Interviewer: The target is bacterial dTDP-4-dehydrorhamnose 3,5-epimerase: MKFHATPIKGLWVIELEPFADHRGRFSRLFCKKELAEIGLQAEIVQVNHSVTVNKGALRGLHFQNPPYGEDKIIRCLRGEVFDVAVDLRQGSETFLQWFGQRLSPENNRAMFLPKGFAHGFQTLQPESELIYFHTQFYAPEYEGGFRYNDESIGVNWPEAVTEISDKDLALPTVSSDFKGI

The starting minibinder is: MKNLEVRMLNKDLTQEQKQEQSDLIKKADAKAQPGALFLVTFDDGSKARLGSKIVQDLIAAGFLAENIKVIA

Predicted starting complex, target first:
Amino acid sequence: MKFHATPIKGLWVIELEPFADHRGRFSRLFCKKELAEIGLQAEIVQVNHSVTVNKGALRGLHFQNPPYGEDKIIRCLRGEVFDVAVDLRQGSETFLQWFGQRLSPENNRAMFLPKGFAHGFQTLQPESELIYFHTQFYAPEYEGGFRYNDESIGVNWPEAVTEISDKDLALPTVSSDFKGI
Amino acid sequence: MKNLEVRMLNKDLTQEQKQEQSDLIKKADAKAQPGALFLVTFDDGSKARLGSKIVQDLIAAGFLAENIKVIA
Repeated sequence: MKFHATPIKGLWVIELEPFADHRGRFSRLFCKKELAEIGLQAEIVQVNHSVTVNKGALRGLHFQNPPYGEDKIIRCLRGEVFDVAVDLRQGSETFLQWFGQRLSPENNRAMFLPKGFAHGFQTLQPESELIYFHTQFYAPEYEGGFRYNDESIGVNWPEAVTEISDKDLALPTVSSDFKGI
Repeated sequence: MKNLEVRMLNKDLTQEQKQEQSDLIKKADAKAQPGALFLVTFDDGSKARLGSKIVQDLIAAGFLAENIKVIA
């Protein structure tokens, strides 16, 4: 794997390096030794797969509150998404700033999010599939989120929103006294 | 808070070019009120919303700031 620093410290673009031949290709999606170079120290404890049917569907912005913070690795296996990470770290130089990229099978990209980030994505193709590697278990009593269109964060989504859950629509905006997680 | 828009291109700028780009960003930030955020687009289609300090760090790394606009 190759690692590209984003403008936000600790947030990384992963470039996967598949082996290709006439039969197809083989990609290493996870390597504890290589990922330690970008700050992955905790163990992967869950791997999740999502399928999102509609183009323009939006999920996020989601995080887990301390002490249930998590690192994540996110890869698109089918279709295409615009994948966003928002810095929520208390005292961060880039607090409430964000980075977003397209993830697709063809661009060989994944995103590494350390603890203290919110995550969201918008599908750019129907039948988009993500795989998630998590360093923490799902902890519903500690889940948090911010509304996808919060103006303080100001995510620039590439498409009109065609589908979003009632739960995500009900997420709060960032209050003026929010200091991070 | 006002927003700014900029396209960032990796061009391996000279030190003089970096200073010129840095001055343009400082002027834009001052005009939009200090603490403005930049909606940044990169050649590879990635995007970010970043403060002027981080945009200055990108210039120091050799990025050209292009198409600087104030967004309401």

Designer: All structures here are models, so every effect on binding is a prediction, not a measurement.

Interviewer: The first step is R49A+I54F. Binder Arg49 pairs backbones with target Trp98, packs on Trp98, Ile153 and Gly154, and hydrogen-bonds to the Glu151–Ile153 backbone. Binder Ile54 touches target Pro7, Glu93 and Thr94. Is predicted affinity enhanced?

Designer: No, greatly diminished, with no reliable pose. Alanine probably cannot reach the target loop, and phenylalanine may crowd its site; either could be responsible.

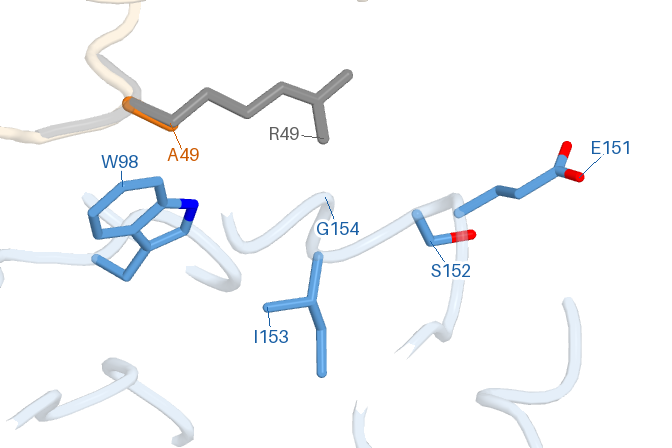
R49A overlaid on the starting pose near target Trp98 and Glu151–Gly154, with the old side chain gray, the new orange and the target blue. Dashes in these pictures mark polar contacts in a single prediction; the text goes by what most predictions agree on, which may be fewer bonds.

Interviewer: Take K47Q+G51S+I71V. Binder strand residue Lys47 packs on target Phe82 and Trp98 and hydrogen-bonds to Gly100 and Asn156. Loop residue Gly51 bonds to target Gln97 through its backbone; Ile71 makes no steady contact. Would ordering this give me a better binder?

Designer: Yes, a better one by prediction, and it becomes the template, our best design so far. Gln47 keeps lysine's contacts except Phe82, and Ser51 adds a hydrogen bond to Gln97. That may outweigh some packing lost elsewhere, though no edit is isolated.

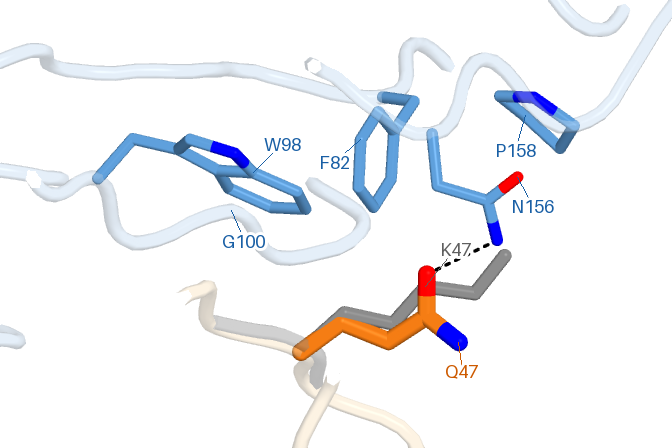
K47Q beside target Phe82, Trp98, Gly100 and Asn156.

Interviewer: L9V+S22I changes the binder's first strand and helix, where neither residue steadily touches the target. What happens to binding?

Designer: It likely goes up, and this becomes the template. Neither new residue makes contact, but binder Arg49 regains packing on target Ile153, lost in the previous step. Any benefit seems indirect, perhaps through the fold.

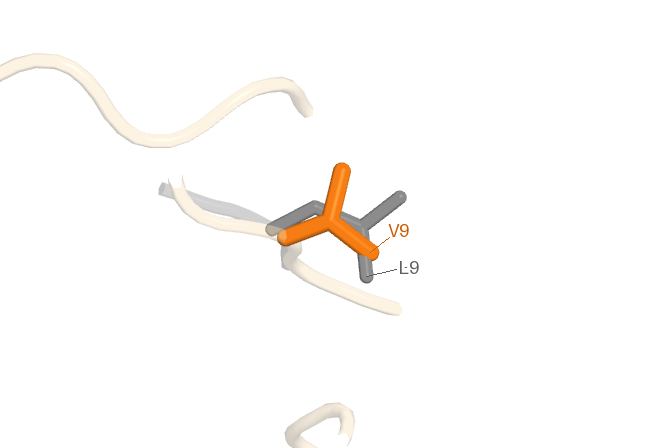
L9V, with no target residue close enough to draw.

Interviewer: R49K+D57K replaces the binder's loop-gripping arginine and a helix aspartate near target Glu93, a like charge. Does predicted binding rise?

Designer: No, it stays about flat, so the template stands. Lys57 forms a salt bridge with Glu93. Lys49 keeps Trp98 and Gly154 but loses the Ile153 packing and the hydrogen bonds to the target loop.

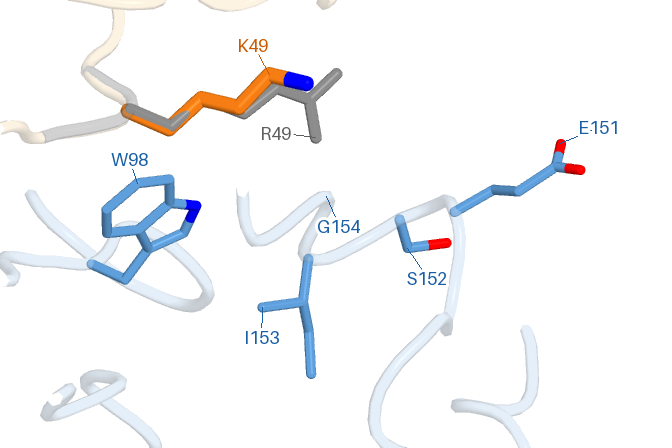
R49K beside target Trp98 and Glu151–Gly154.

Interviewer: R49K+I54S pairs that lysine with a replacement for binder Ile54, which now packs on target Glu93 and Thr94. Is affinity enhanced over the template?

Designer: No, it is predicted to diminish. Ser54 trades that packing for a hydrogen bond to target Gln97, and binder Lys53 loses its salt bridge to Glu93. Serine is the likelier culprit, perhaps too small to seat the helix.

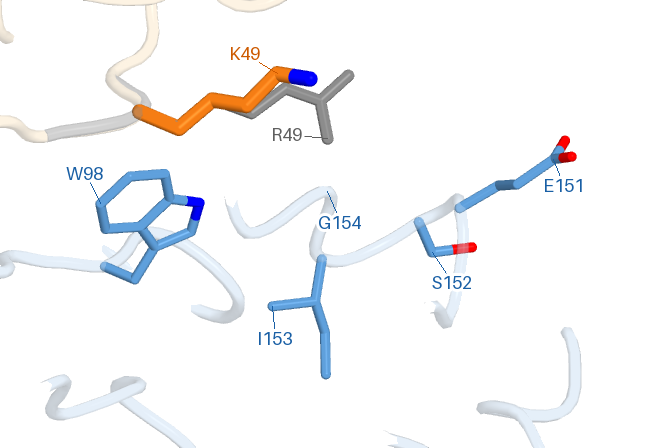
R49K near target Trp98 and Glu151–Gly154.

Interviewer: Q15P+D57K changes binder Gln15, a helix residue without steady contact, and Asp57 beside target Glu93. Would this be a better binder to order?

Designer: No, an equivalent one in the models. Lys57 bridges to Glu93 while binder Lys53 lets go, so one salt bridge may simply replace another.

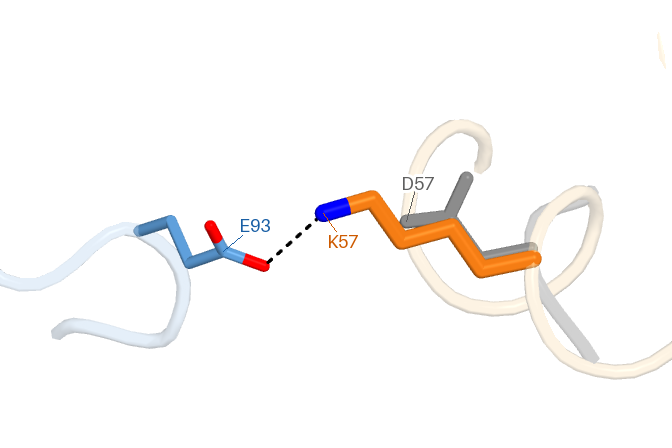
D57K beside target Glu93.

Interviewer: N10D+R49K changes binder Asn10, in a strand without steady contact, and Arg49 against the target loop. What happens to binding?

Designer: It likely stays put. Asp10 makes no contact, and Lys49 again holds target Trp98 and Gly154. Arginine's extra hydrogen bonds appear dispensable.

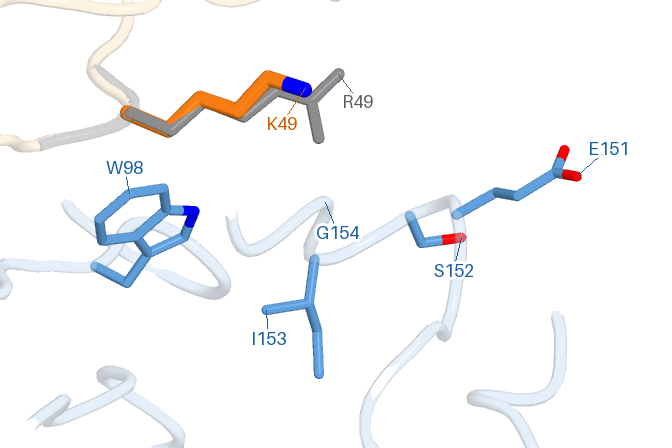
R49K with target Trp98 and Glu151–Gly154.

Interviewer: In S51P+I54D, binder Ser51 starts out bonded to target Gln97, and Ile54 packed on Glu93 and Thr94. Does binding rise?

Designer: No, it falls steeply in the prediction. Both new residues only graze the target, and binder Arg49 loses part of its hold. Proline has no backbone NH to donate, and aspartate brings negative charge near Glu93; both plausibly hurt.

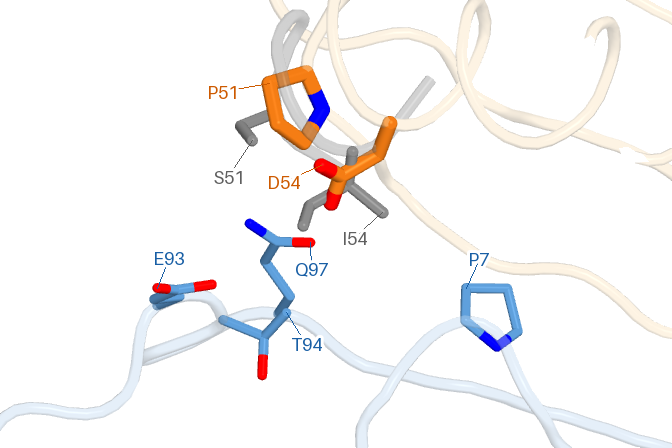
I54D and S51P near target Pro7, Glu93, Thr94 and Gln97.

Interviewer: L24R+S51G changes binder Leu24, a helix residue without steady contact, and reverts Ser51 beside target Gln97. Is modelled affinity enhanced?

Designer: No, greatly diminished. Gly51 keeps the backbone bond, so contacts don't explain this. Arg24 may disturb the fold, or glycine may loosen the loop.

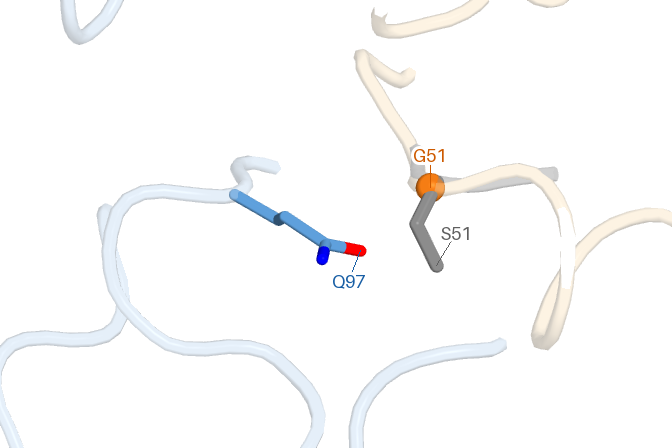
S51G beside target Gln97.

Interviewer: D23E+R49K changes binder Asp23, which has no steady target contact, and the loop-binding Arg49. Would ordering it get me a better binder?

Designer: No, the prediction is an equivalent one. Glu23 stays off the interface, and Lys49 retains the backbone pairing and packing with target Trp98, which may be what counts.

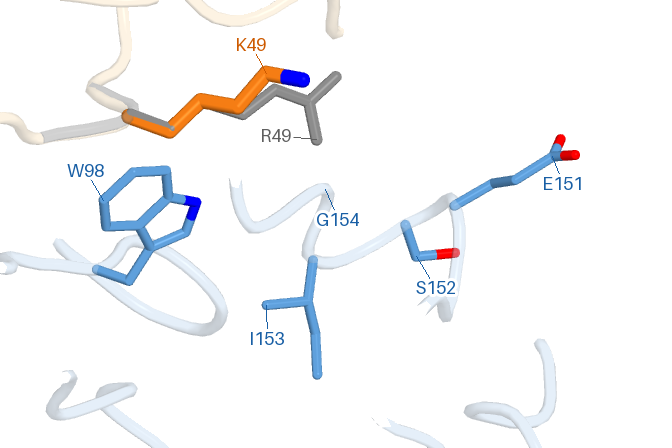
R49K against target Trp98 and Glu151–Gly154.

Interviewer: A28R+R49K+I54S revisits binder Arg49 at the target loop and Ile54 on Glu93 and Thr94, adding a helix position without steady contact. What happens to binding?

Designer: It likely drops a long way, further than with R49K+I54S alone. Ser54 again bonds to target Gln97 and Arg28 makes no contact, so the extra loss may reflect strain within the binder.

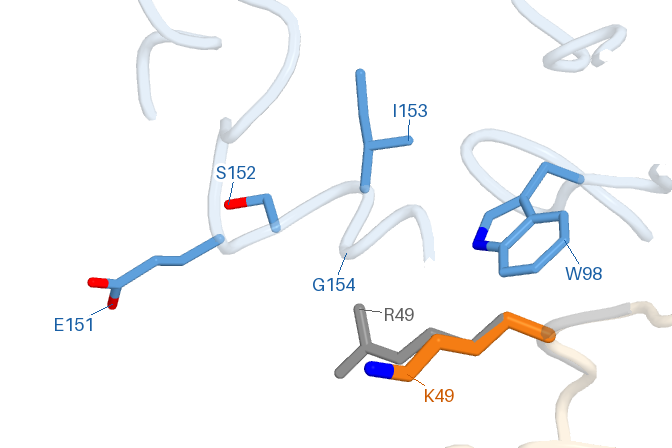
R49K alongside target Trp98 and Glu151–Gly154.

Interviewer: G45A+R49Y+D57G changes binder Gly45, which lacks steady contact, Arg49 on target Trp98, and Asp57 near Glu93. Does predicted binding rise?

Designer: No, it falls sharply, and no convincing pose emerges. Tyrosine may fit poorly where slender side chains sit, and glycine can weaken a helix, but the causes can't be separated.

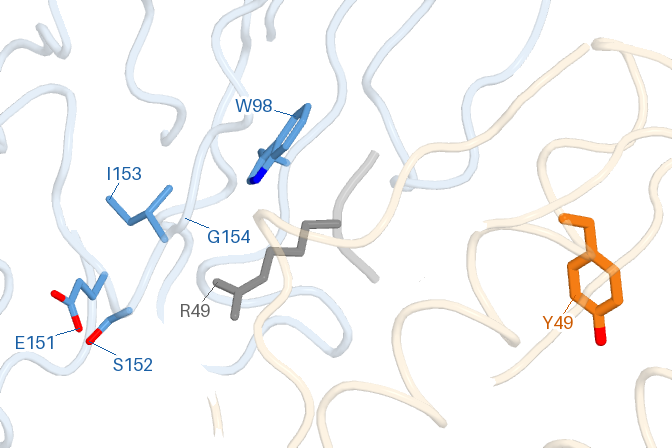
R49Y overlaid on the template's pose near target Trp98 and Glu151–Gly154.

Interviewer: Q47E+R49K changes two binder strand residues on target Trp98; Gln47 also bonds to Gly100 and Asn156. Is affinity enhanced?

Designer: No, computed affinity is comparable. Glu47 keeps glutamine's contacts, and Lys49 behaves as before. Length and hydrogen bonding may matter more than charge at position 47.

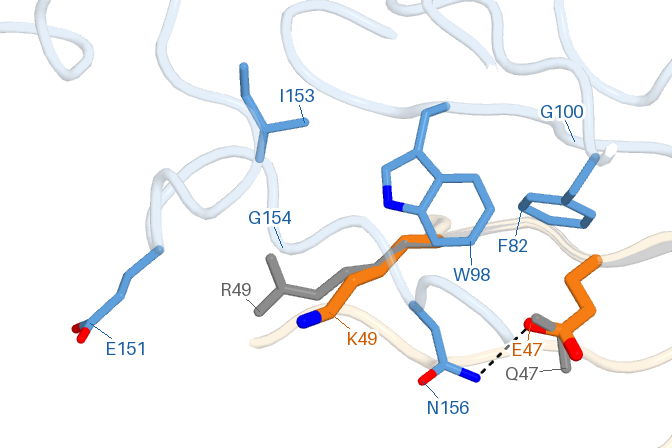
R49K and Q47E near target Phe82, Trp98, Gly100, Gly154 and Asn156.

Interviewer: In L39R+A48Q+L58E, binder Leu39 starts on target Trp98 and Asn156, Ala48 on Phe99, and Leu58 on Pro7. Would this order give me a better binder?

Designer: No, a far worse one by prediction, without a dependable pose. All three edits put polar groups against largely nonpolar surfaces, where shedding water is probably costly.

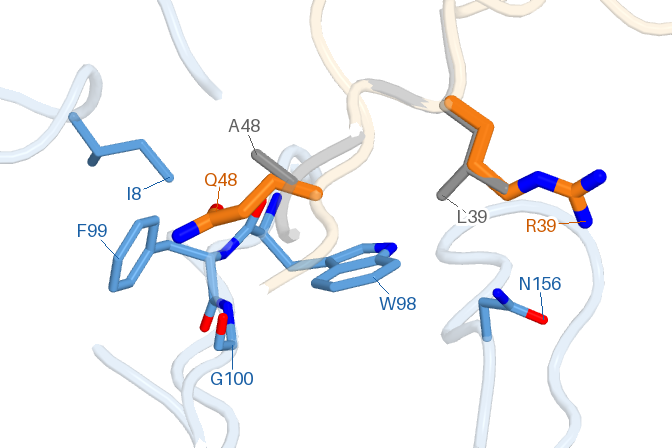
A48Q and L39R overlaid on the template's pose near target Ile8, Trp98, Phe99 and Asn156.

Interviewer: L39F+R49P changes binder Leu39, packed on target Trp98, and Arg49, paired with its backbone. What happens to binding?

Designer: It likely plummets; the models settle on no clear pose. Proline cannot donate a backbone hydrogen bond, which probably breaks the strand pairing. Phenylalanine's bulk may contribute.

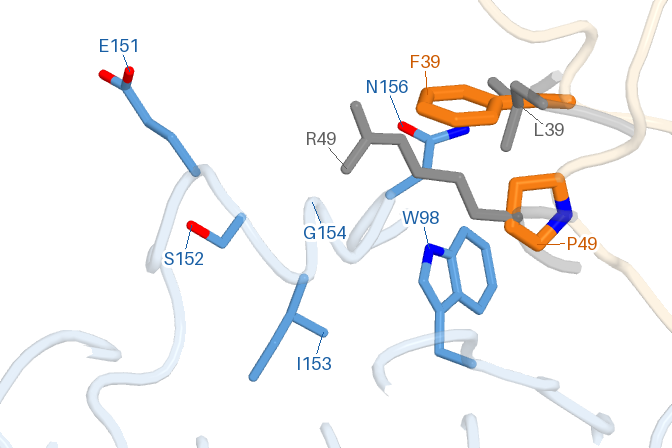
R49P and L39F near target Trp98, Glu151–Gly154 and Asn156.

Interviewer: For F42L+S46H+K53Y, binder Phe42 touches target Pro7, Ser46 touches Phe99 and Gln101, and Lys53 bridges to Glu93. Does binding rise?

Designer: No, a large fall is predicted. Leu42 keeps Pro7 and His46 even adds a hydrogen bond to target Arg109, but Tyr53 loses steady contact. The missing salt bridge may matter, as may the smaller side chain at 42.

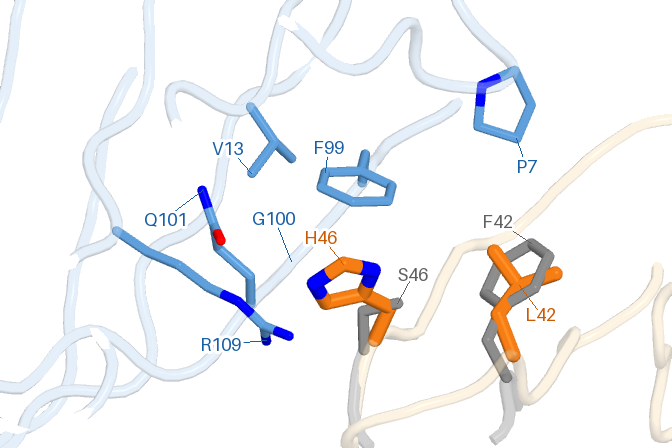
S46H and F42L near target Pro7, Phe99, Gln101 and Arg109.

Interviewer: S46N+L58Q changes binder Ser46, on target Phe99 and Gln101, and Leu58, on Pro7. Is predicted affinity enhanced?

Designer: No, comparable. Both replacements keep that packing, suggesting that neutral polar groups fit here. Binder Gln47 gains target Phe82, while binder Asp44 loses its salt bridge to Arg109.

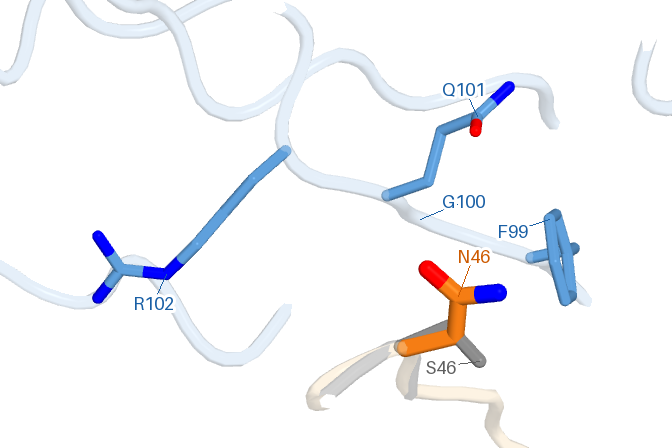
S46N beside target Phe99, Gly100, Gln101 and Arg102.

Interviewer: In L37F+K53R+I54M, binder loop residue Leu37 starts on target Gln97, Lys53 on Glu93, and Ile54 on Glu93 and Thr94. Would ordering this give me a better binder?

Designer: No, a worse one in the models. Phe37 keeps Gln97, but Arg53 loses steady contact and Met54 holds only Thr94. Letting go of Glu93 is a plausible cause.

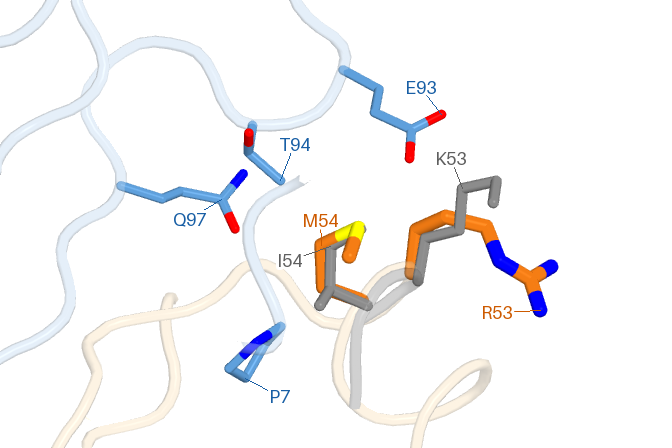
I54M and K53R near target Pro7, Glu93, Thr94 and Gln97.

Interviewer: Which design is best overall?

Designer: The template carrying K47Q+G51S+I71V and L9V+S22I, predicted to bind far better than the start, with a confidently modelled interface: MKNLEVRMVNKDLTQEQKQEQIDLIKKADAKAQPGALFLVTFDDGSQARLSSKIVQDLIAAGFLAENIKVVA

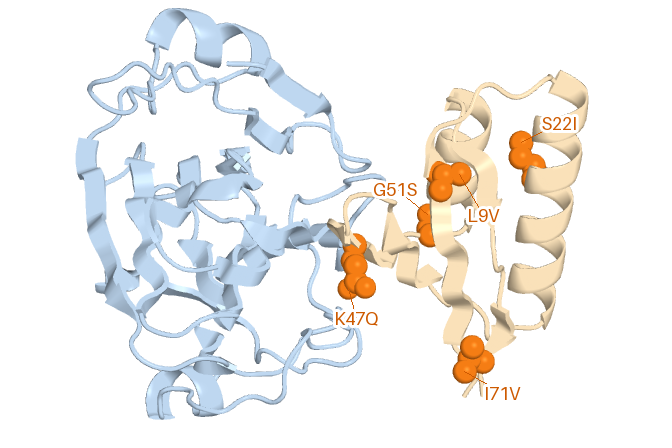
The final complex, with the target pale blue, the binder pale orange and the changed side chains as orange spheres.

Interviewer: What does this target want from a binder?

Designer: The predictions favor a strand whose positions 47 and 49 pair with the backbones of target Gly100 and Trp98. Glutamine or glutamate suits 47, and a long, positive arginine or lysine suits 49. They favor serine at 51 beside target Gln97, and lysine at 53 with isoleucine at 54 against the Glu93–Thr94 loop. Nonpolar binder Leu39, Phe42 and Ala48 cover target Trp98, Pro7 and Phe99, while 46 and 58 tolerate neutral polar residues.

They disfavor proline at 49 or 51, small or acidic residues at 54, and charges on the nonpolar patch, though these edits always came with others. Positions away from the target deserve care too: Val9 with Ile22 accompanies a predicted gain, whereas arginine at 24 or 28 accompanies large losses.